# Editing a nanobody against a PqqD family protein

The starting design was a 119-residue nanobody (VHH) set against a PqqD family protein from Betaproteobacteria, possibly a single domain of it. All structures and outcomes here were computed, and none was tested by experiment.

Target: MKVSIPDSVLSTELHDEGVLLNLETGEYFGLDGVGMEMWKLLRANGDVGAARAALLEQYDVAEDVLAKDLDELIAKLAERKLLVVADE

Starting design: QVQLVESGGGLVQAGGTLKLSCAASGSISSIRSMAWYRQAPGKQRELVASISSRGWIRYADSVKGRFTISKDNAENTLYLRMNSLKPEDTAVYYCKALLAVDDPINSYWGQGTQVTVSS

Predicted structure:
């Protein structure tokens, strides 16, 4: 599965927290440290599978927890037009 | 509102062990994650370790294998067990809590506890 980040989405980070803001829609979303890492990996590489592999390397976390939490974040960000899930 | 109170800092010889505690009180029911940060003189505050309510644990590379973060949910207390301490671990250690909200960012910091490691 692939995702992309609209050019209108800005981010700012301090102390592993961040805020995403879509300048076109005014949507924003606060991210904790885990969410910010997920965001950075998805922004750098839109491949969700690659993001999962990188997260498993960085964190001590159960794989099923990771999969659920990553999918939930993607759904929340897509709902707010802060990312786009690719059709292919 | 959340209050965070750190304790357990002090002076220790290199190779020693300390255990830091961070007691959380107030409106704590929605804490999503907690973390330890540290700041040495002249340096920026840096993440040491974090733990989320969903079981995500991360360590700074400089402390992996030496430090262990844990949380007692019944006591609402975050811990950092620091083994094999080095002089470069000398810093003020801060507890941070992030509440589970979509908007806006709700985070709280403790006042810090000094850790000094002598050679």
């Amino acid at each position: 599965m692939k995702v992309s980040i609209p050019d209108s989405v800005l981010s700012t980070e301090l102390h592993d927290e961040g805020v995403l803001l879509n300048l076109e829609t005014g949507e924003y979303f606060g991210l904790d440290g885990v969410g910010m890492e997920m965001w950075k990996l998805l922004r750098a590489n839109g491949d969700v599978g690659a993001a999962r592999a990188a997260l498993l390397e960085q964190y001590d976390v159960a794989e099923d927890v990771l999969a659920k939490d990553l999918d939930e974040l993607i759904a929340k960000l897509a709902e707010r037009k802060l990312l786009v899930v690719a059709d292919e | 509102q959340v209050q965070l109170v750190e304790s357990g800092g002090g002076l220790v010889q290199a190779g020693g062990t300390l255990k830091l505690s961070c007691a959380a009180s107030g409106s704590i029911s929605s804490i999503r994650s907690m973390a330890w940060y540290r700041q040495a003189p002249g340096k920026q505050r840096e993440l040491v370790a974090s733990i989320s309510s969903r079981g995500w644990i991360r360590y700074a590379d400089s402390v992996k294998g030496r430090f262990t973060i844990s949380k007692d949910n019944a006591e609402n207390t975050l811990y950092l067990r620091m083994n094999s301490l080095k002089p470069e671990d000398t810093a003020v250690y801060y507890c941070k809590a992030l509440l589970a909200v979509d908007d806006p960012i709700n985070s709280y910091w403790g006042q810090g506890t000094q850790v000094t490691v002598s050679s």

Residues are numbered sequentially along each chain, not by an antibody scheme. The binder's CDR2 lay on the target's helices around V34, Y59 and D69. CDR3 ran along the strands carrying target E17, V19, Y28 and G30, while framework residues Y37 and W109 rested on target H15. Each new design was made from, and compared with, the best so far, called the template.

## R58E, D102S and D103N

In CDR2, R58 packed and hydrogen-bonded with target Y59. In CDR3, D102 paired backbones with target G30, and D103 touched target Y28. Editing all three gave a large predicted loss, with no reliable pose. A glutamate may have been repelled by the acidic target surface, but no edit could be singled out.

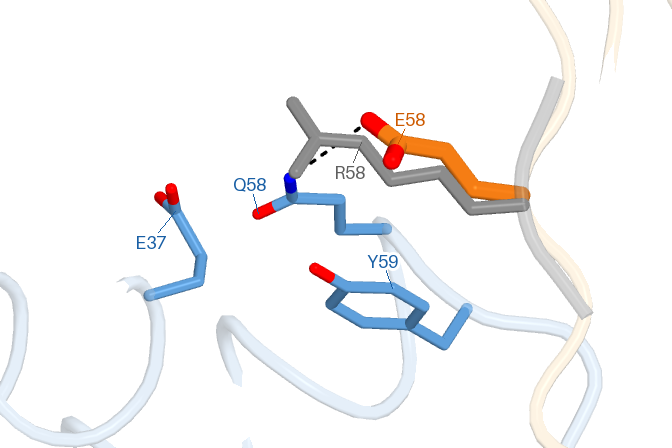
R58E near target E37, Q58 and Y59, with the old side chain gray, the new one orange and target residues blue. In every panel, a dashed line is a polar contact in that particular model; a bond that most other predictions lack is treated as absent in the text.

## R54Y and D102Y

CDR2's R54 lay against target V65 and formed a salt bridge with target D69, close to the like-charged K68. D102 made the backbone bond to target G30. The double tyrosine design was a far poorer predicted binder and could not be placed confidently. Losing the salt bridge or crowding CDR3 could each explain this.

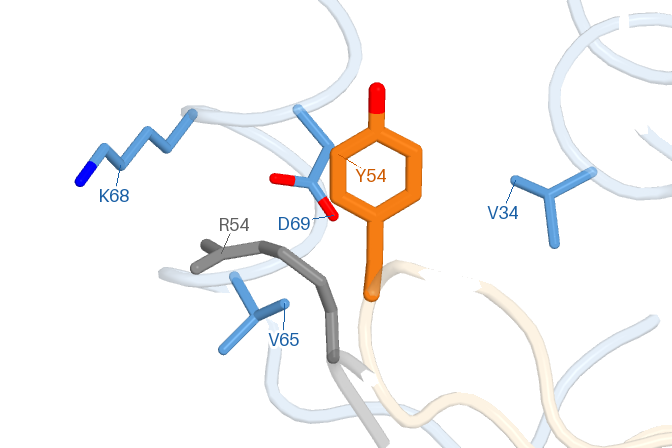
R54Y, laid onto the template's pose, with target V34, V65, K68 and D69.

## W56K

W56 in CDR2 filled a pocket lined by target V34, M38, L55, Y59, V61 and L66, and hydrogen-bonded to target D69. Lysine was predicted to weaken binding greatly. No dependable pose emerged, probably because a slim, charged side chain cannot replace a broad ring among hydrophobic residues.

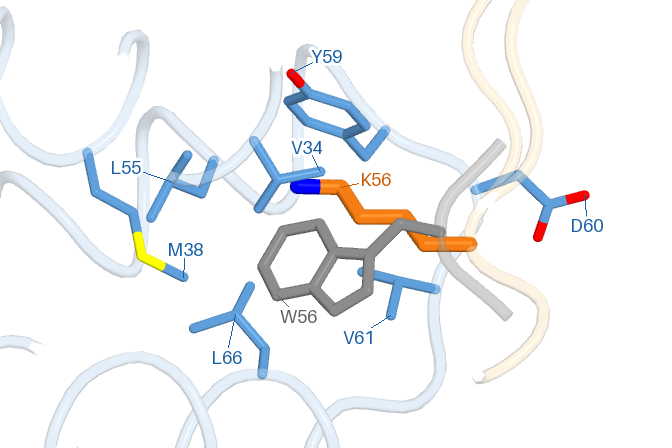
W56K, laid onto the template's pose, with target V34, M38, L55, Y59, V61 and L66.

## N106E

N106 in CDR3 had no lasting contact with the target. Glutamate brought a predicted gain, and this design became the template. E106 made no steady contact either, so the interface did not explain the result.

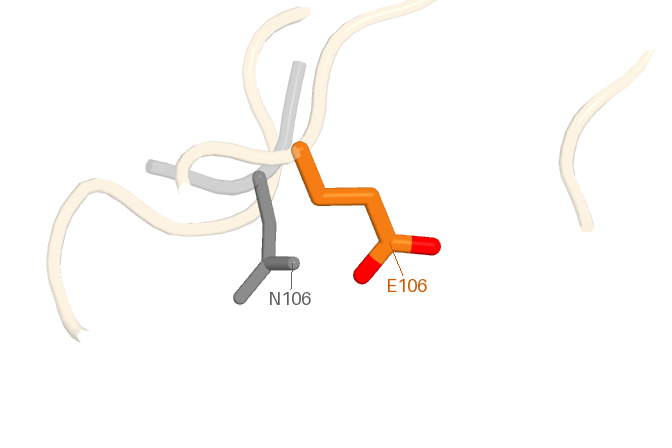
N106E, with no target residue close enough to draw.

## S33E, R58K and P104L

Neither S33 in CDR1 nor P104 in CDR3 touched the target consistently. R58 packed on target Y59 and, in this template, formed salt bridges with target D16 and E37. Together the edits were predicted to strengthen binding, and all were carried forward.

E33 hydrogen-bonded to the backbone of target G33 and V34, despite the nearby acids D16 and D32. L104 packed on target V19 and Y28, while K58 kept only the Y59 contact. Binder D103 gained a backbone bond to target G30 and a salt bridge with target R80, as binder V101 lost its contacts. The new bonds and packing plausibly outweighed the losses, though the credit could not be divided.

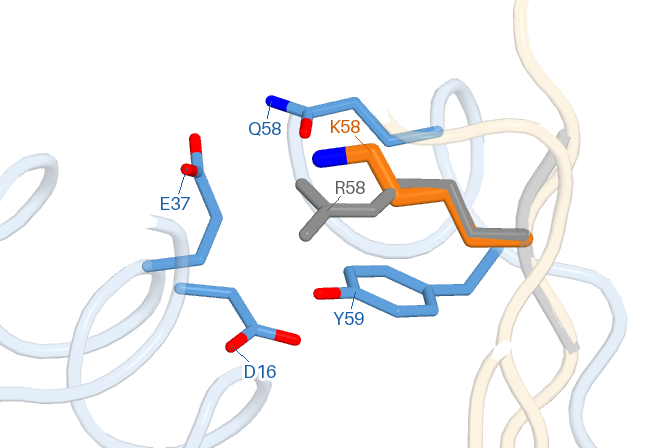
R58K with target D16, E37, Q58 and Y59.

## W56Y

W56 still occupied the helical pocket and bonded to target D69. With tyrosine there, the result was a predicted loss. Y56 kept the hydrogen bond and most of the packing but no longer reached target L55, suggesting that the smaller ring underfilled the pocket.

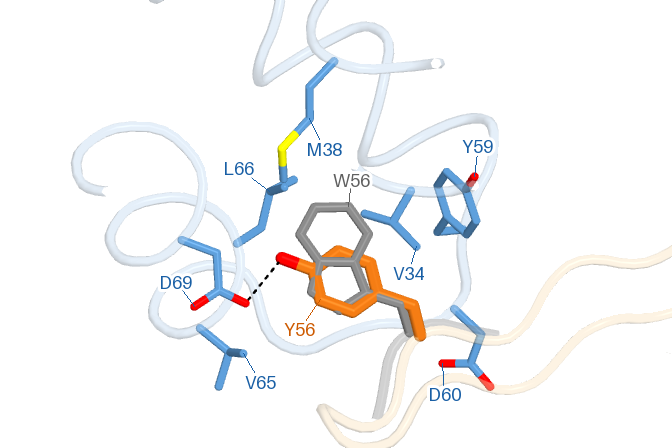
W56Y with target V34, M38, Y59, V65, L66 and D69.

## L104G and S107D

In CDR3, L104 covered target V19 and Y28, and S107 hydrogen-bonded to target E17. A large predicted loss followed these edits. G104 only grazed target G30, D107 put a negative charge beside E17, and binder E33 lost its bonds to the target backbone. Both lost packing and repulsion may have contributed.

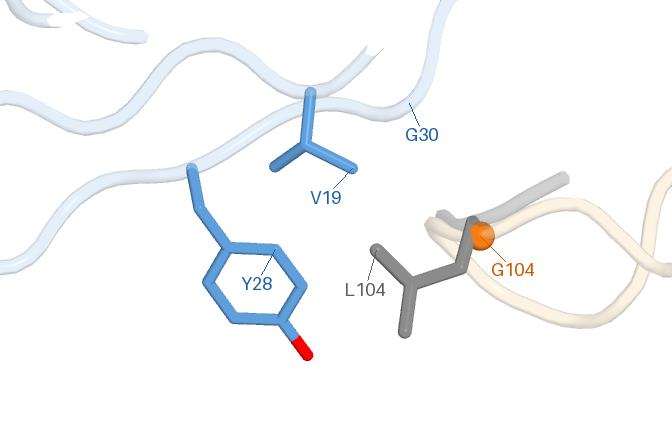
L104G with target V19, Y28 and G30.

## E33H

E33 bonded to the backbone of target G33 and V34 from between the acidic D16 and D32. Histidine made a much poorer predicted binder. H33 packed and hydrogen-bonded with target D16 instead. G33 and V34 begin a helix, where exposed backbone NH groups suit a carboxylate, so that interaction probably mattered more than relieving the repulsion.

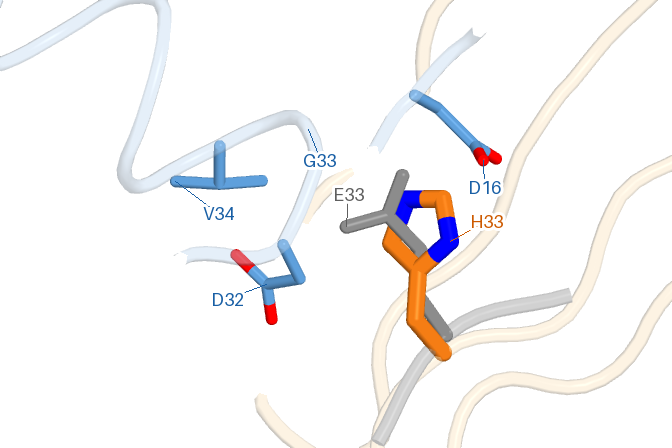
E33H with target D16, D32, G33 and V34.

## L98I and S107H

CDR3's L98 lay on target E17 and D32, and S107 bonded to E17. Predicted binding was essentially unchanged, and the template stayed. I98 touched the same residues, while H107 kept the hydrogen bond and added packing on E17, so both seemed to be workable substitutes.

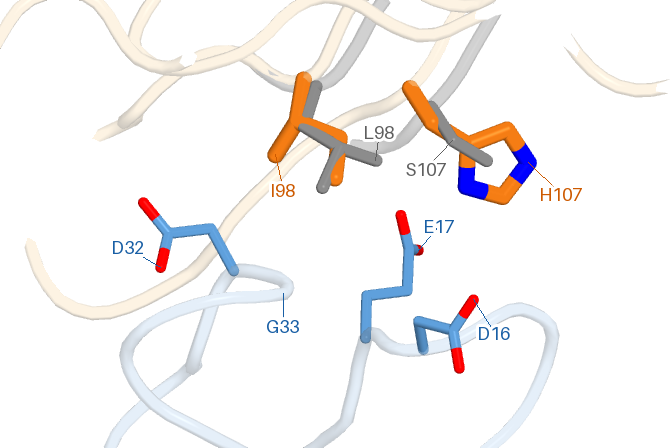
L98I and S107H with target D16, E17, D32 and G33.

## L104I

L104 sat on the strand residues V19 and Y28 of the target. Its isomer was predicted to weaken binding. I104 left V19 and only brushed Y28, and the neighbouring binder I105 lost contact with target E17 and D32. Branching closer to the backbone probably fitted this surface less well.

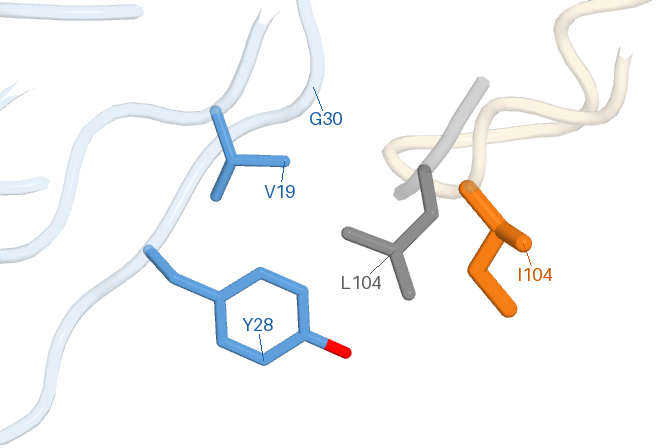
L104I with target V19, Y28 and G30.

## W56M

This design put methionine in place of W56, the ring spanning the pocket from target M38 and L55 to D69. The predicted loss was large. M56 touched target V34, Y59, V61 and L66 but gave up M38, L55 and the D69 bond. Hydrophobicity alone was apparently insufficient, even with a new salt bridge from binder R54 to target E72.

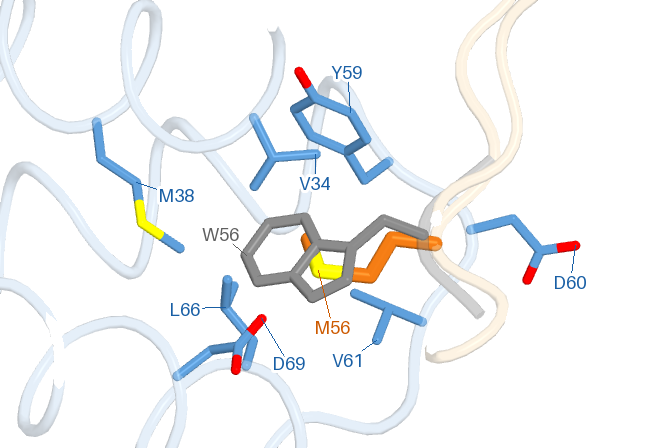
W56M with target V34, M38, Y59, V61, L66 and D69.

## K58G

K58 packed only on target Y59. Removing its side chain made little predicted difference, and the template was retained. G58 hardly reached Y59, which suggested that the lysine had contributed little.

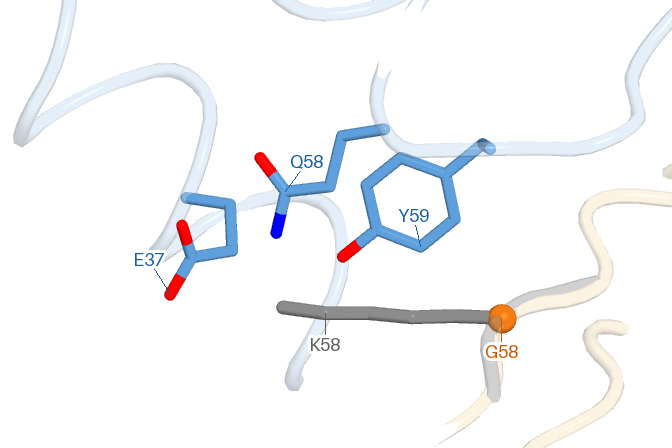
K58G with target E37, Q58 and Y59.

## R54M, K58P and L98E

R54 supplied the salt bridge to target D69, K58 touched target Y59, and L98 rested on target E17 and D32. The combination was predicted to weaken binding sharply and left the pose uncertain. Each edit offered a possible cause: a lost charge pair, a proline constraining the CDR2 backbone, or an acid between two target acids.

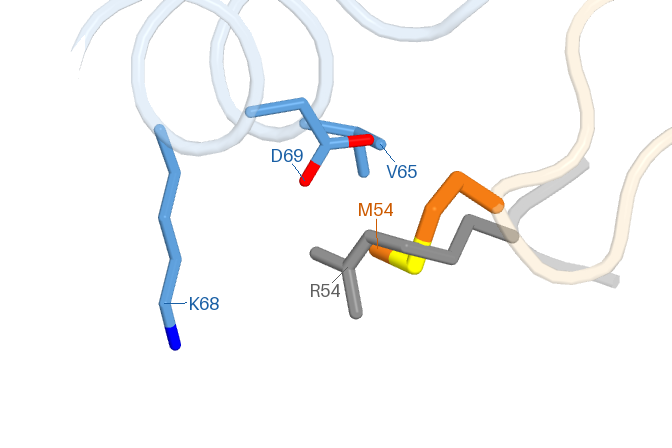
R54M, laid onto the template's pose, with target V65, K68 and D69.

## K96T and S107K

In CDR3, K96 formed a salt bridge with target D16, and S107 bonded to target E17. The predicted outcome was about level with the template, which was kept. T96 made no steady contact, whereas K107 packed on E17 and formed a salt bridge with it. One charge pair may have offset the loss of the other.

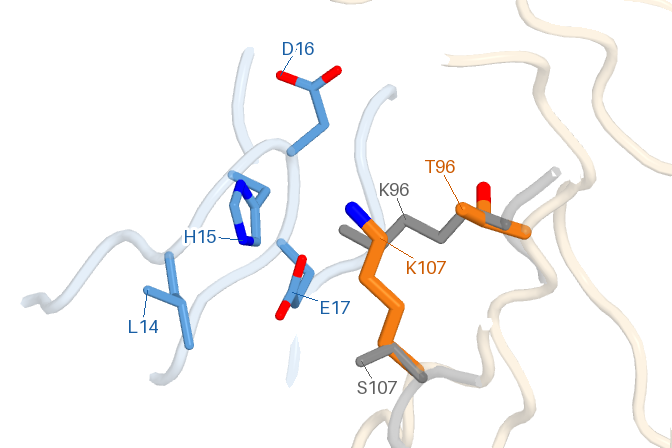
S107K and K96T with target L14, H15, D16 and E17.

## R54Y, W56K and K58F

These CDR2 edits replaced the salt bridge to target D69, the ring in the pocket and a contact with target Y59. The design was a far poorer predicted binder. The pose shifted, and Y54 took over much of the pocket and hydrogen-bonded to D69. K56 touched only Y59, F58 had no steady partner, and binder I57 lost its backbone bond to target D60. The pocket seemed to attract an aromatic ring even at the expense of other contacts.

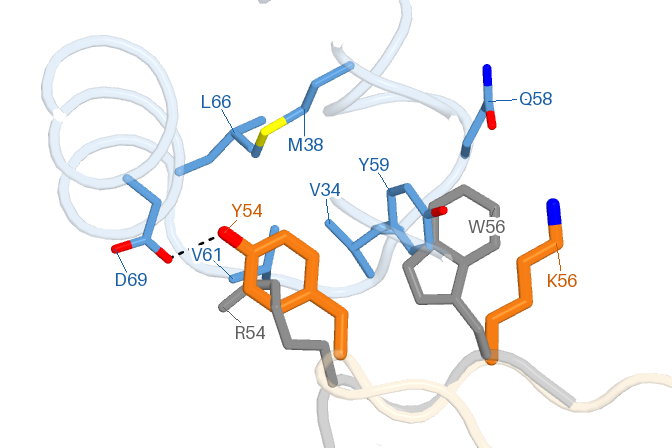
R54Y and W56K, with the old binder laid onto the new pose, beside target V34, M38, Y59, V61, L66 and D69.

## K58F and S107A

K58 lay against target Y59, and S107 held its hydrogen bond to target E17. This pair produced a predicted gain and became the template. F58 packed on Y59, while A107 scarcely touched E17. Ring-on-ring packing is a plausible reason, but neither edit was tried alone.

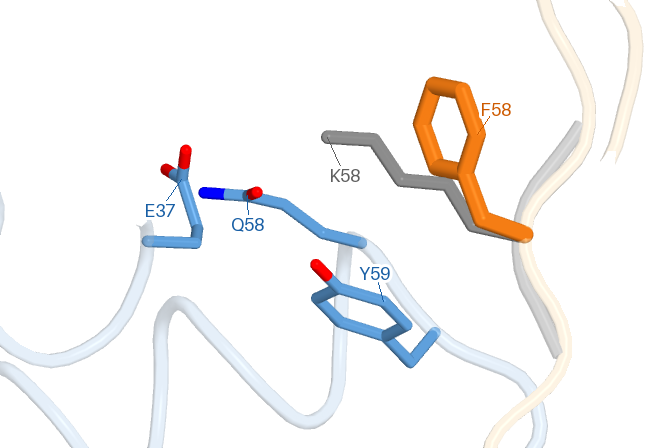
K58F with target E37, Q58 and Y59.

## E33K and I57L

E33 bonded to the start of the target helix at G33 and V34, and CDR2's I57 paired backbones with target D60. The edits led to a large predicted loss, without a trustworthy pose. Lysine cannot accept hydrogen bonds from backbone NH groups as glutamate does, which fits the histidine result, though I57L may also have contributed.

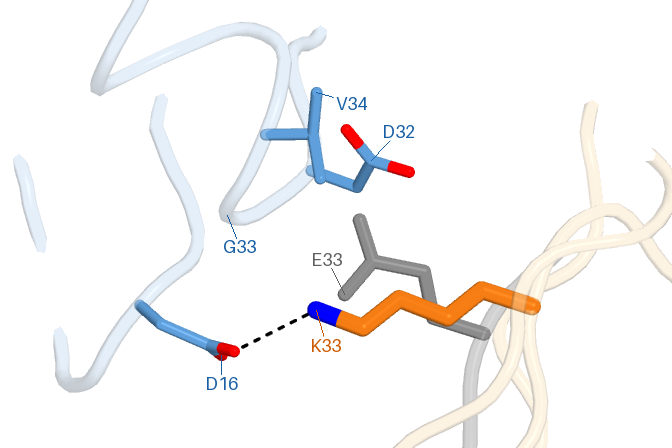
E33K with target D16, D32, G33 and V34.

## The final design

The best design carried S33E, R58F, P104L, N106E and S107A relative to the start. It was a far better predicted binder, with a confidently modelled interface.

Final design: QVQLVESGGGLVQAGGTLKLSCAASGSISSIREMAWYRQAPGKQRELVASISSRGWIFYADSVKGRFTISKDNAENTLYLRMNSLKPEDTAVYYCKALLAVDDLIEAYWGQGTQVTVSS

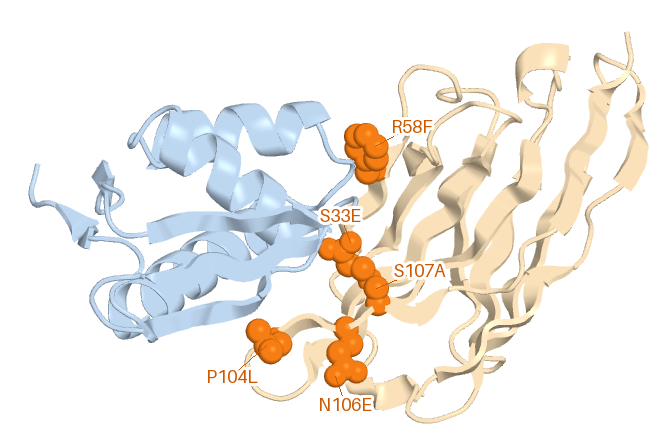
The final complex, with the target pale blue, the binder pale orange and side chains that differ from the start as orange spheres.

## What the target wants

The predictions favored tryptophan at binder position 56, filling the helical pocket and bonding to target D69. Tyrosine fell short, and methionine and lysine did much worse. They also favored glutamate at 33 against the target's G33 and V34 backbone, and leucine at 104 over target V19 and Y28. R54 and its salt bridge to D69 looked worth keeping, although it was never edited alone. Backbone bonds from binder I57 to target D60 and binder D103 to target G30 supported these side chains.

Binder positions 58 and 107 were more permissive, with phenylalanine and alanine the preferred pair, and E106 helped for reasons the contacts did not reveal. The predictions argued against shrinking or charging position 56, replacing E33 with histidine or lysine, and changing the shape of L104. Acids at 58, 98 and 107 each appeared in designs with large predicted losses, always alongside other edits, so they call for caution near this acidic surface.